# A nanobody on the helical face of an LpdD-like protein

The nanobody covers two helical stretches on the surface of its target, an LpdD-like chaperone-like domain-containing protein from Eubacteriales. Leucines and alanines offer nonpolar surface there, interspersed with lysines, glutamines and an aspartate.

Target sequence: MINHTELTAGKGRFKVTLFLQETGGHGLCCFLTGGERPHVGGTVLASLSERVNDGGMTCNLWNIPLPGHKDSYLAEKLAKTLCLATNQPVAITAGLHVDNASEEDIQLLVSNGCDTVAQYLQLIGKEG

Starting nanobody: QVQLQESGGGLVQPGGSLRLSCAASGDISGLIGMGWYRQAPGHQRELVAVKWLYDVTKYTESVKGRFTISRDNARKMVYLQMNSLKPEDTAVYYCNAILRASRNVPGGRPDYWGQGTQVTVSS

Folding the sequences together gives this model.
């Protein structure tokens, strides 16, 4: 069975939602959206890779940002975390926006985005 | 094998602060997360804070703004700074380490637990 999961963090105009589609172990396809205007700000793909020098695991990343958007930076860190934690390739499209955002507002959105991924990781850890 | 050793618990007055420490040793090459859980008498063990790779963090709602989880990767340490402590924070606090699943581990991700450290907040 291939599951669809929706996870939220934050409130009001700082609410962030992670829409996550499982593929039965062959990847995670995600849309991370939040704030006042849903949109596509960028897309990231992470896949498992083995480091040449010591054989440890890391991720290759492909990042396709739209001009002027910071969403792909957050998407990169979340995709790598999910990729390494689940041993699956991960695609994330992200669109987080609050009008006239202060630095504090941006950090709150980032924190809420991290929370949604941590919720997913806790959820699948309990089922394991 | 991973071993976890907590320290820093104790007795404190309401409004006070404590800093818990947890040292990880052993085979931690696959470590992907560390965190803190707590268990009060008559309650189930509950998440307090967890820090995954790349600073992906989560706190339980009742501690947000009061507790801060941090890691020192060079020293293989995780810390929980607990400020503005309340009587309801009284519990045994357990360190937890989460490793990436290996091909030799069936099912979910392996995790490890410390022995616990008592935190008591009394008026």
């Amino acid at each position: 069975m291939i599951n669809h999961t929706e996870l939220t963090a934050g409130k009001g105009r700082f609410k962030v939602t992670l829409f996550l589609q499982e593929t039965g172990g062959h990847g995670l396809c995600c849309f991370l959206t939040g704030g006042e205007r849903p949109h596509v700000g960028g897309t990231v793909l992470a896949s498992l890779s083995e480091r040449v020098n010591d054989g440890g695991m890391t991720c290759n990343l492909w990042n396709i940002p739209l001009p002027g958007h910071k969403d792909s930076y957050l998407a990169e860190k979340l995709a790598k975390t999910l990729c390494l934690a689940t041993n699956q390739p991960v695609a994330i499209t992200a669109g987080l926006h609050v009008d006239n955002a202060s630095e504090e507002d941006i950090q709150l959105l980032v924190s809420n985005g991290c929370d949604t991924v941590a919720q997913y990781l806790q959820l699948i850890g309990k089922e394991g | 094998q991973v071993q976890l050793q907590e320290s820093g618990g104790g007795l404190v007055q309401p409004g006070g602060s404590l800093r818990l420490s947890c040292a990880a040793s052993g085979d931690i090459s696959g470590l992907i997360g560390m965190g803190w859980y707590r268990q009060a008498p008559g309650h189930q063990r509950e998440l307090v804070a967890v820090k995954w790779l790349y600073d992906v963090t989560k706190y339980t709602e009742s501690v947000k703004g009061r507790f801060t989880i941090s890691r020192d990767n060079a020293r293989k340490m995780v810390y929980l700074q607990m400020n503005s402590l309340k009587p309801e924070d009284t519990a045994v606090y357990y360190c937890n380490a989460i490793l990436r699943a290996s091909r030799n581990v069936p099912g979910g991700r392996p995790d490890y637990w410390g022995q616990g450290t008592q935190v008591t907040v009394s008026s």

Numbering runs sequentially along each chain and follows no antibody scheme. At the start, the binder's CDR2 spans both target stretches, Lys77 to Ala85 and Cys114 to Gln122, while CDR3 reaches target Met57, Leu84 and Leu121.

All structures and outcomes here come from computed predictions and comparisons between them, and none is measured. Each mutant is made from, and judged against, the best design so far, called the incumbent.

## Y54W and G108S

Q: What happens when Y54W enlarges a CDR2 ring and G108S adds a small side chain in CDR3?

A: The pair is predicted to be severely damaging. Binder Tyr54 lies against target Lys80, Thr81 and Leu84, with its backbone hydrogen-bonded to Lys77, while Gly108 only grazes the target's end. The mutant cannot be placed reliably, perhaps because tryptophan fits that surface poorly.

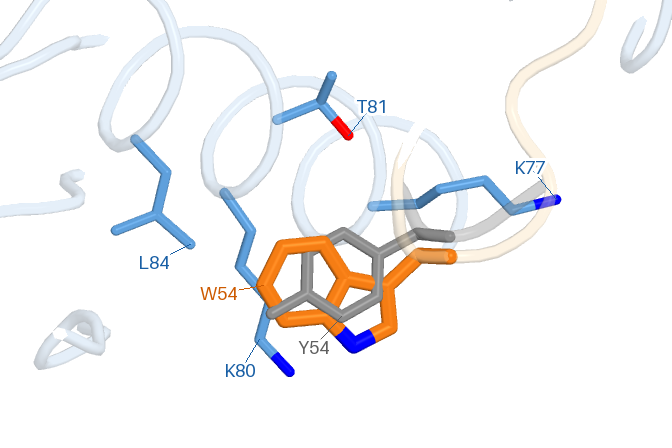
Y54W beside target Lys77, Lys80, Thr81 and Leu84, with the old side chain gray, the new one orange and target residues blue. Only one of the repeated predictions is pictured each time, with dashes for its possible hydrogen bonds; some don't hold up in repeat predictions, and the text doesn't count them.

## Y54K, V56S and T57P

Q: How does CDR2 respond to Y54K, V56S and T57P?

A: This mutant is predicted to bind far more weakly, with no dependable binding arrangement. It gives up the ring and the valine that meets target Leu78, Thr81, Cys114 and Val117. Lost nonpolar packing or proline's backbone constraint could be responsible.

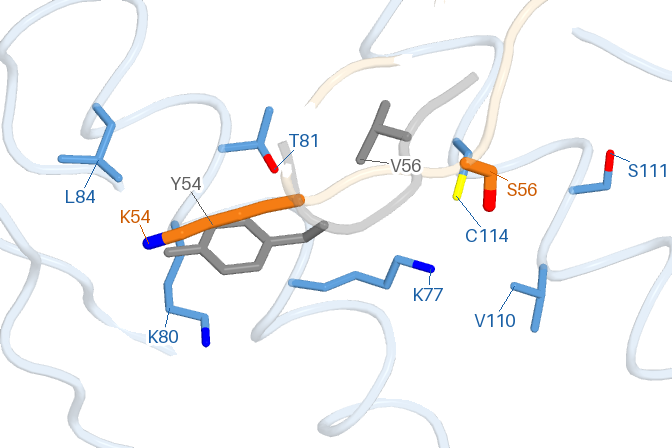
Y54K and V56S laid onto the incumbent's pose, near target Lys77, Thr81, Leu84 and Cys114.

## T57N and I98V

Q: What about T57N in CDR2 with I98V in CDR3?

A: These substitutions are predicted to be tolerated, and the incumbent stays. Like threonine, binder Asn57 merely brushes target Cys114, Asp115 and Ala118, and position 98 makes no lasting contact in either form.

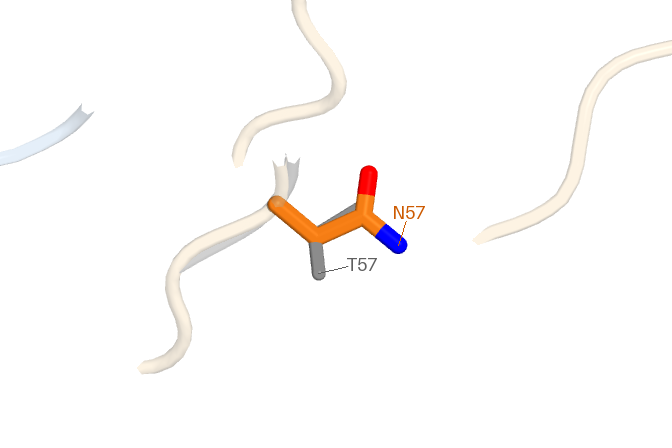
T57N, with no target residue close enough to draw.

## Y54F and R100N

Q: What follows when Y54F removes a hydroxyl and R100N shortens a CDR3 side chain?

A: Together they are expected to reduce affinity sharply. Binder Arg100 rests on target Met57 and Leu84, which asparagine may struggle to reach. The mutant has no convincing pose, however, and the two effects cannot be separated.

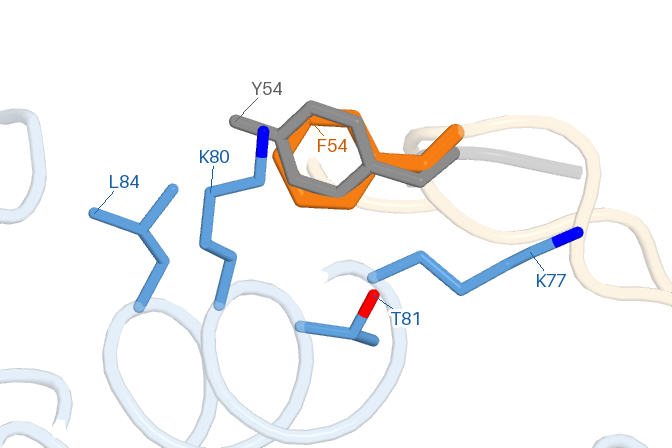
Y54F laid onto the incumbent's pose, beside target Lys77, Lys80, Thr81 and Leu84.

## K58L and V105I

Q: How do K58L in CDR2 and V105I in CDR3 fare?

A: They are predicted to strengthen binding, and both enter the new incumbent. Binder Lys58 forms a salt bridge with target Asp115. Leucine gives that up, keeps the packing against Ala118 and Gln119, and adds Gln122. Exposed salt bridges often contribute little because water competes for both charges, so the trade may be favorable. Position 105 stays out of regular contact, though its contribution cannot be excluded.

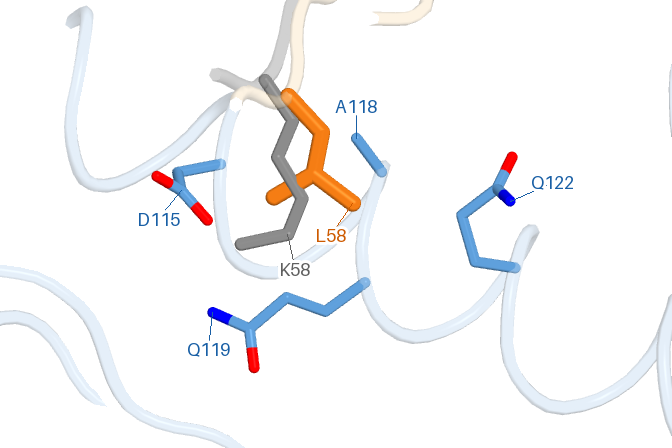
K58L with target Asp115, Ala118, Gln119 and Gln122.

## R100A and S102Y

Q: What do R100A and S102Y do in CDR3?

A: They are predicted to weaken binding greatly. In the incumbent, Arg100 leans on target Met57 and hydrogen-bonds to Asn87 and the Leu84 backbone, while binder Ser102 skims Asn87. Alanine cannot supply those side-chain bonds, which may explain why no clear pose emerges, although the bulky tyrosine could also interfere.

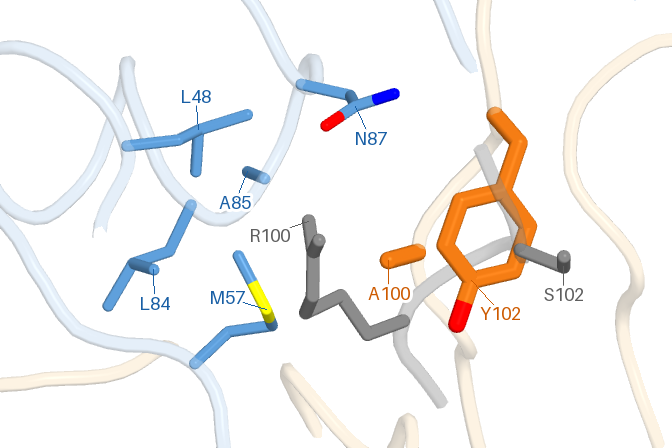
R100A and S102Y near target Leu48, Met57, Leu84, Ala85 and Asn87.

## Y54Q and D55S

Q: What is the effect of Y54Q with neighboring D55S?

A: Much weaker binding is predicted, and the binder's placement becomes uncertain. Binder Asp55 hardly meets target Lys77, whereas Tyr54 covers Lys77, Lys80, Thr81 and Leu84. Losing the broad ring is therefore the likelier cause.

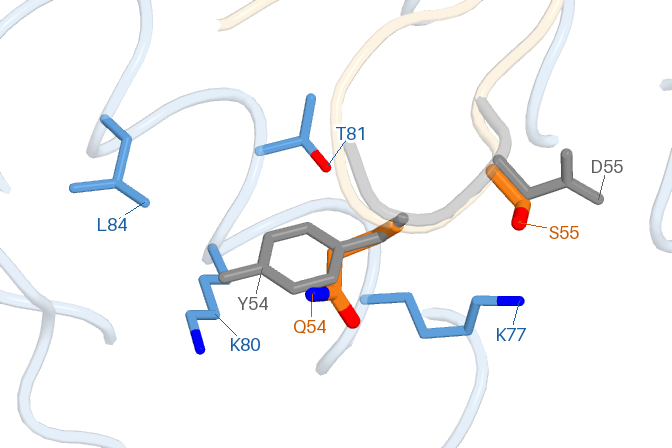
Y54Q and D55S beside target Lys77, Lys80, Thr81 and Leu84.

## L58A and R109L

Q: What if L58A removes one leucine and R109L introduces another?

A: The exchange is predicted to be tolerated, but is not carried forward. Binder Ala58 loses the packing on target Ala118, Gln119 and Gln122. Binder Leu109 trades a hydrogen bond to the target's Leu121 backbone for packing on Leu121, Ile124 and Gly125, and binder Ala101 gains contact with target Ala85 and Thr86. Gains and losses may cancel.

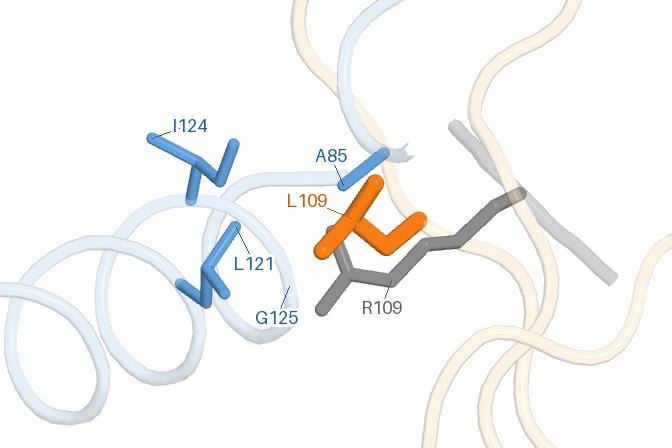
R109L with target Ala85, Leu121, Ile124 and Gly125.

## T57A, L58K and I105V

Q: How does T57A fare alongside the reversions L58K and I105V?

A: The combination is predicted to be highly damaging. It removes Leu58's packing and yields no trustworthy pose. Yet it differs from the starting nanobody, which has a defined pose, only by T57A. That implicates alanine, although the faint contacts of binder Thr57 do not explain why.

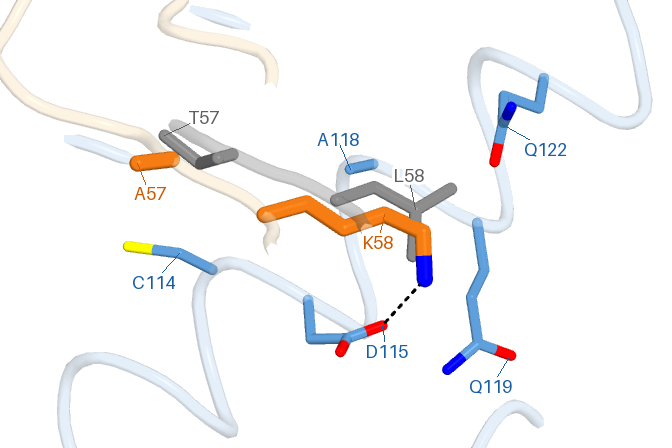
L58K and T57A near target Cys114, Asp115, Ala118, Gln119 and Gln122.

## L53V and R100Y

Q: What comes of pairing L53V with R100Y?

A: The mutant is predicted to bind much more weakly. Binder Leu53 and Arg100 both engage target Leu84, and neither replacement holds any steady contact. The nanobody shifts, also losing the hydrogen bond from its Tyr37 to target Gln122 and the packing of its Val56 on target Leu78.

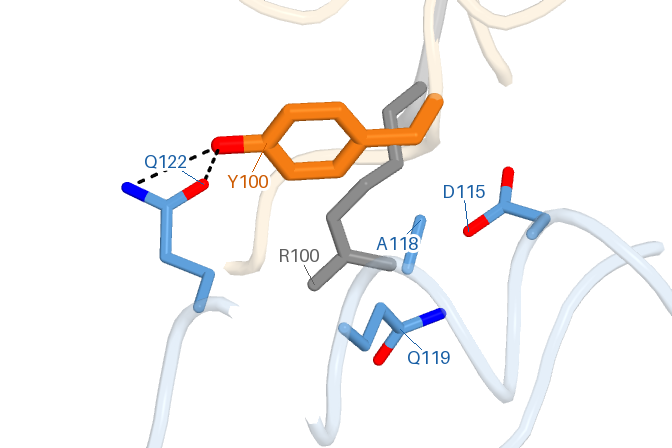
R100Y with the incumbent laid onto the mutant's pose, near target Asp115, Ala118, Gln119 and Gln122.

## Y54H and S102R

Q: Where do Y54H and S102R leave the design?

A: They are expected to reduce affinity steeply, and no reliable complex results. Histidine is smaller and more polar than tyrosine and may cover the target helix less well. The arginine, introduced near target Asn87, could share the blame.

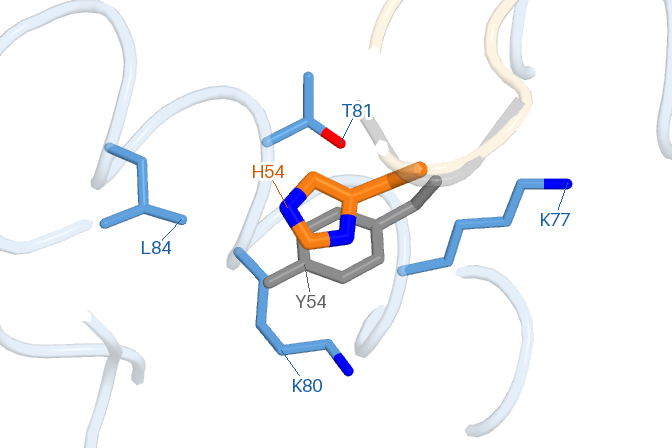
Y54H laid onto the incumbent's pose, beside target Lys77, Lys80, Thr81 and Leu84.

## A101S, G107Y and G108A

Q: What happens when CDR3 takes A101S, G107Y and G108A?

A: This mutant is predicted to bind more tightly and becomes the incumbent. Where Gly107 has no lasting contact, binder Tyr107 nestles against target Thr86, Gln88 and Ile124, hydrogen-bonds to Gln88 and Tyr120, and pairs its backbone with that of Thr86. A ring with a polar tip suits such mixed surface and plausibly drives the gain, though it is not tested alone. Binder Ser101 loses a backbone bond to target Asn87, which Ala108 just grazes.

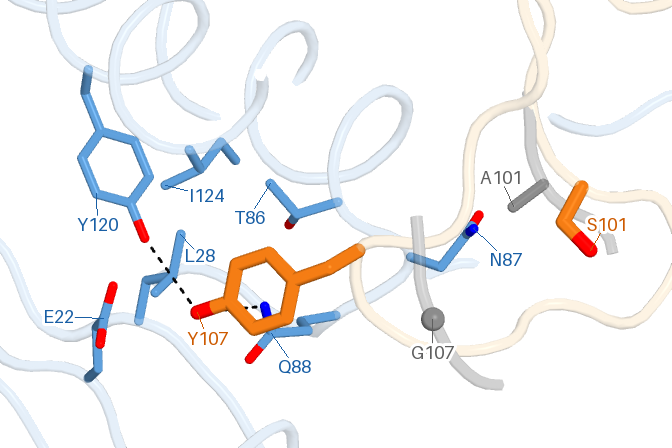
G107Y and A101S with the earlier binder laid onto the mutant's pose, near target Thr86, Asn87, Gln88, Tyr120 and Ile124.

## Y54A, L58K and Y107F

Q: What is the combined effect of Y54A, L58K and Y107F?

A: The trio is predicted to weaken binding drastically. It strips the ring from one target helix, the leucine from the other and the hydroxyl from binder Tyr107, near target Gln88 and Tyr120. With three sites altered and the pose unresolved, no single cause stands out.

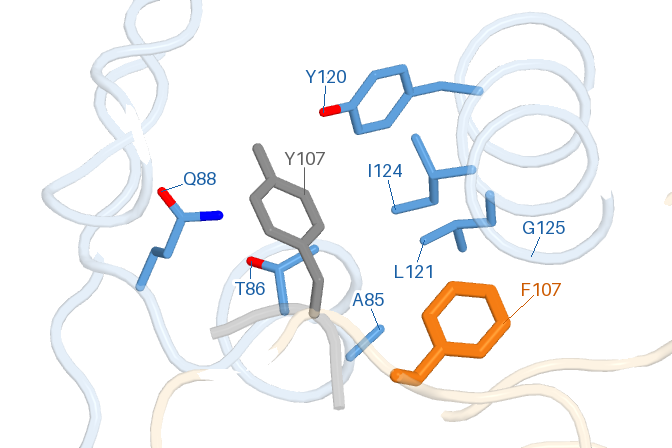
Y107F among target Thr86, Gln88, Tyr120, Leu121 and Ile124.

## G30R and P110D

Q: What do the charges added by G30R in CDR1 and P110D in CDR3 do?

A: The pair is expected to enhance affinity, and both join the incumbent. Neither position touches the target consistently before or after, so the contacts do not explain the gain. An effect on loop shape is one possibility.

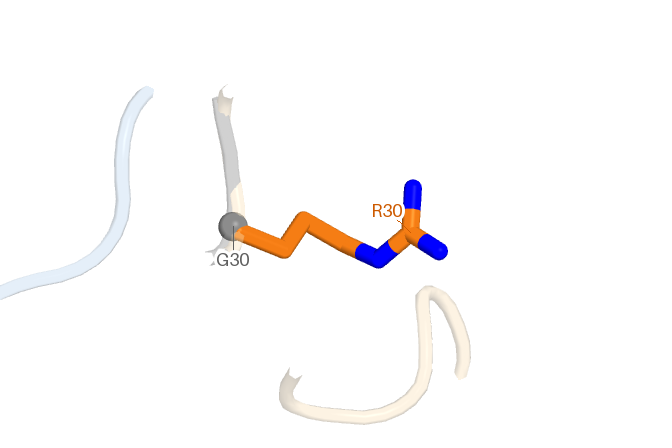
G30R, with no target residue near enough to draw.

## Y54G, L58K and A108G

Q: How does the nanobody take Y54G, L58K and A108G?

A: These are predicted to be very damaging, leaving no well-defined complex. The packing side chains at binder positions 54 and 58 are both replaced. The glycines may also loosen the loops, including the backbone of Ala108, which now hydrogen-bonds to target Asn87 in the incumbent.

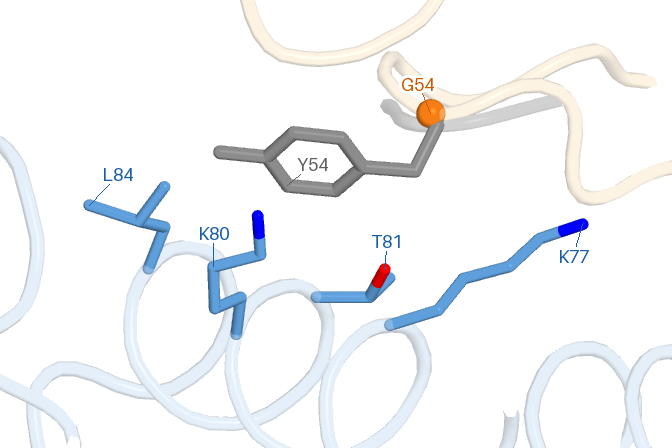
Y54G laid onto the incumbent's pose, beside target Lys77, Lys80, Thr81 and Leu84.

## L58Y, R100W and R109Y

Q: What results from the aromatic substitutions L58Y, R100W and R109Y?

A: A large drop in affinity is expected. The incumbent's Arg100 hydrogen-bonds to target Asn87, and its Arg109 to the Leu121 backbone. Rigid rings may fail to reproduce those bonds or may crowd the interface, but there is no credible pose to show which.

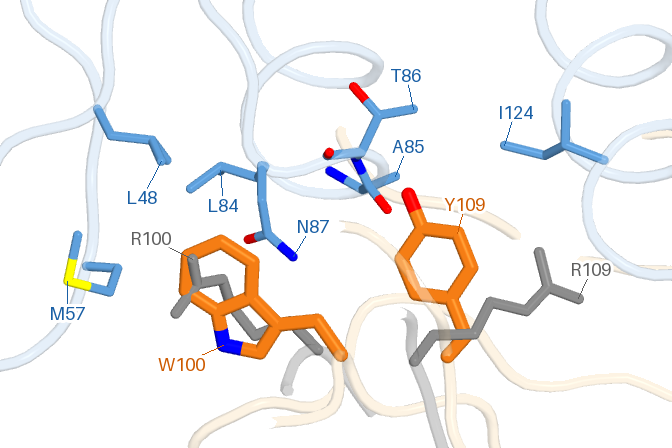
R100W and R109Y laid onto the incumbent's pose, near target Met57, Leu84, Asn87 and Ile124.

## Y54F and R100Q

Q: What happens when Y54F is paired with R100Q?

A: The pair is predicted to be tolerated, and the incumbent is kept. Binder Phe54 preserves the ring's packing, although the backbone bond to target Lys77 disappears. Binder Gln100 still meets target Met57 and hydrogen-bonds to Asn87, as well as to the Leu84 backbone. The contrast with Y54F plus R100N suggests that length matters at position 100, but the surrounding design also differs.

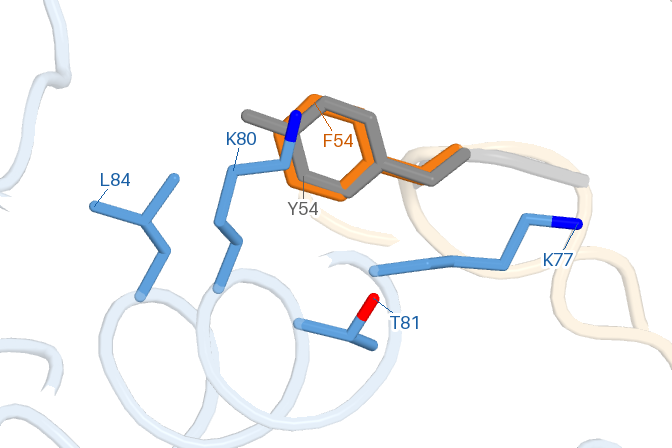
Y54F beside target Lys77, Lys80, Thr81 and Leu84.

## The design with G30R, K58L, A101S, V105I, G107Y, G108A and P110D

The best design overall carries these seven substitutions. It is predicted to bind far more tightly than the starting nanobody, with a confidently modelled interface.

Final sequence: QVQLQESGGGLVQPGGSLRLSCAASGDISRLIGMGWYRQAPGHQRELVAVKWLYDVTLYTESVKGRFTISRDNARKMVYLQMNSLKPEDTAVYYCNAILRSSRNIPYARDDYWGQGTQVTVSS

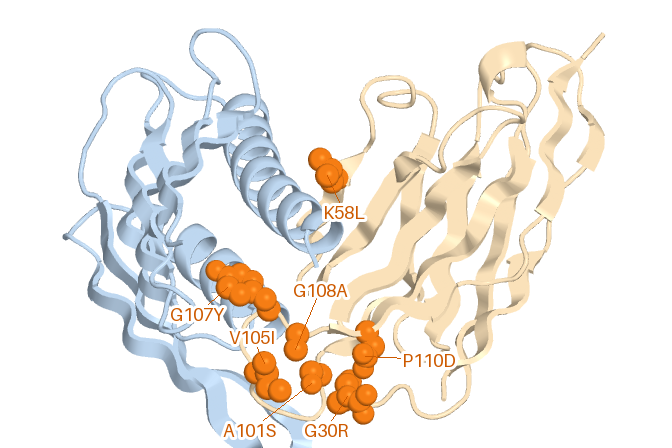
The whole final complex, with the target pale blue, the binder pale orange and side chains that differ from the start as orange spheres.

On the target's helices, the predictions favor nonpolar packing from binder Trp52, Leu53, Tyr54, Val56 and Leu58, flanked by polar bonds from Tyr37 to target Gln122 and from Lys64 to target Asp115. Position 54 appears to want tyrosine or phenylalanine. At position 58, leucine looks preferable to lysine, with alanine tolerated alongside R109L.

Around the target loop at Asn87 and Gln88, they favor a long, flexible hydrogen-bond donor at binder position 100, either arginine or glutamine, and a tyrosine at 107 that both packs and hydrogen-bonds.

Because substitutions come in groups, these preferences remain inferences. The predictions argue against losing the six-membered ring at 54 or enlarging it to tryptophan, placing short or aromatic residues at 100, putting alanine at 57, and returning lysine to 58.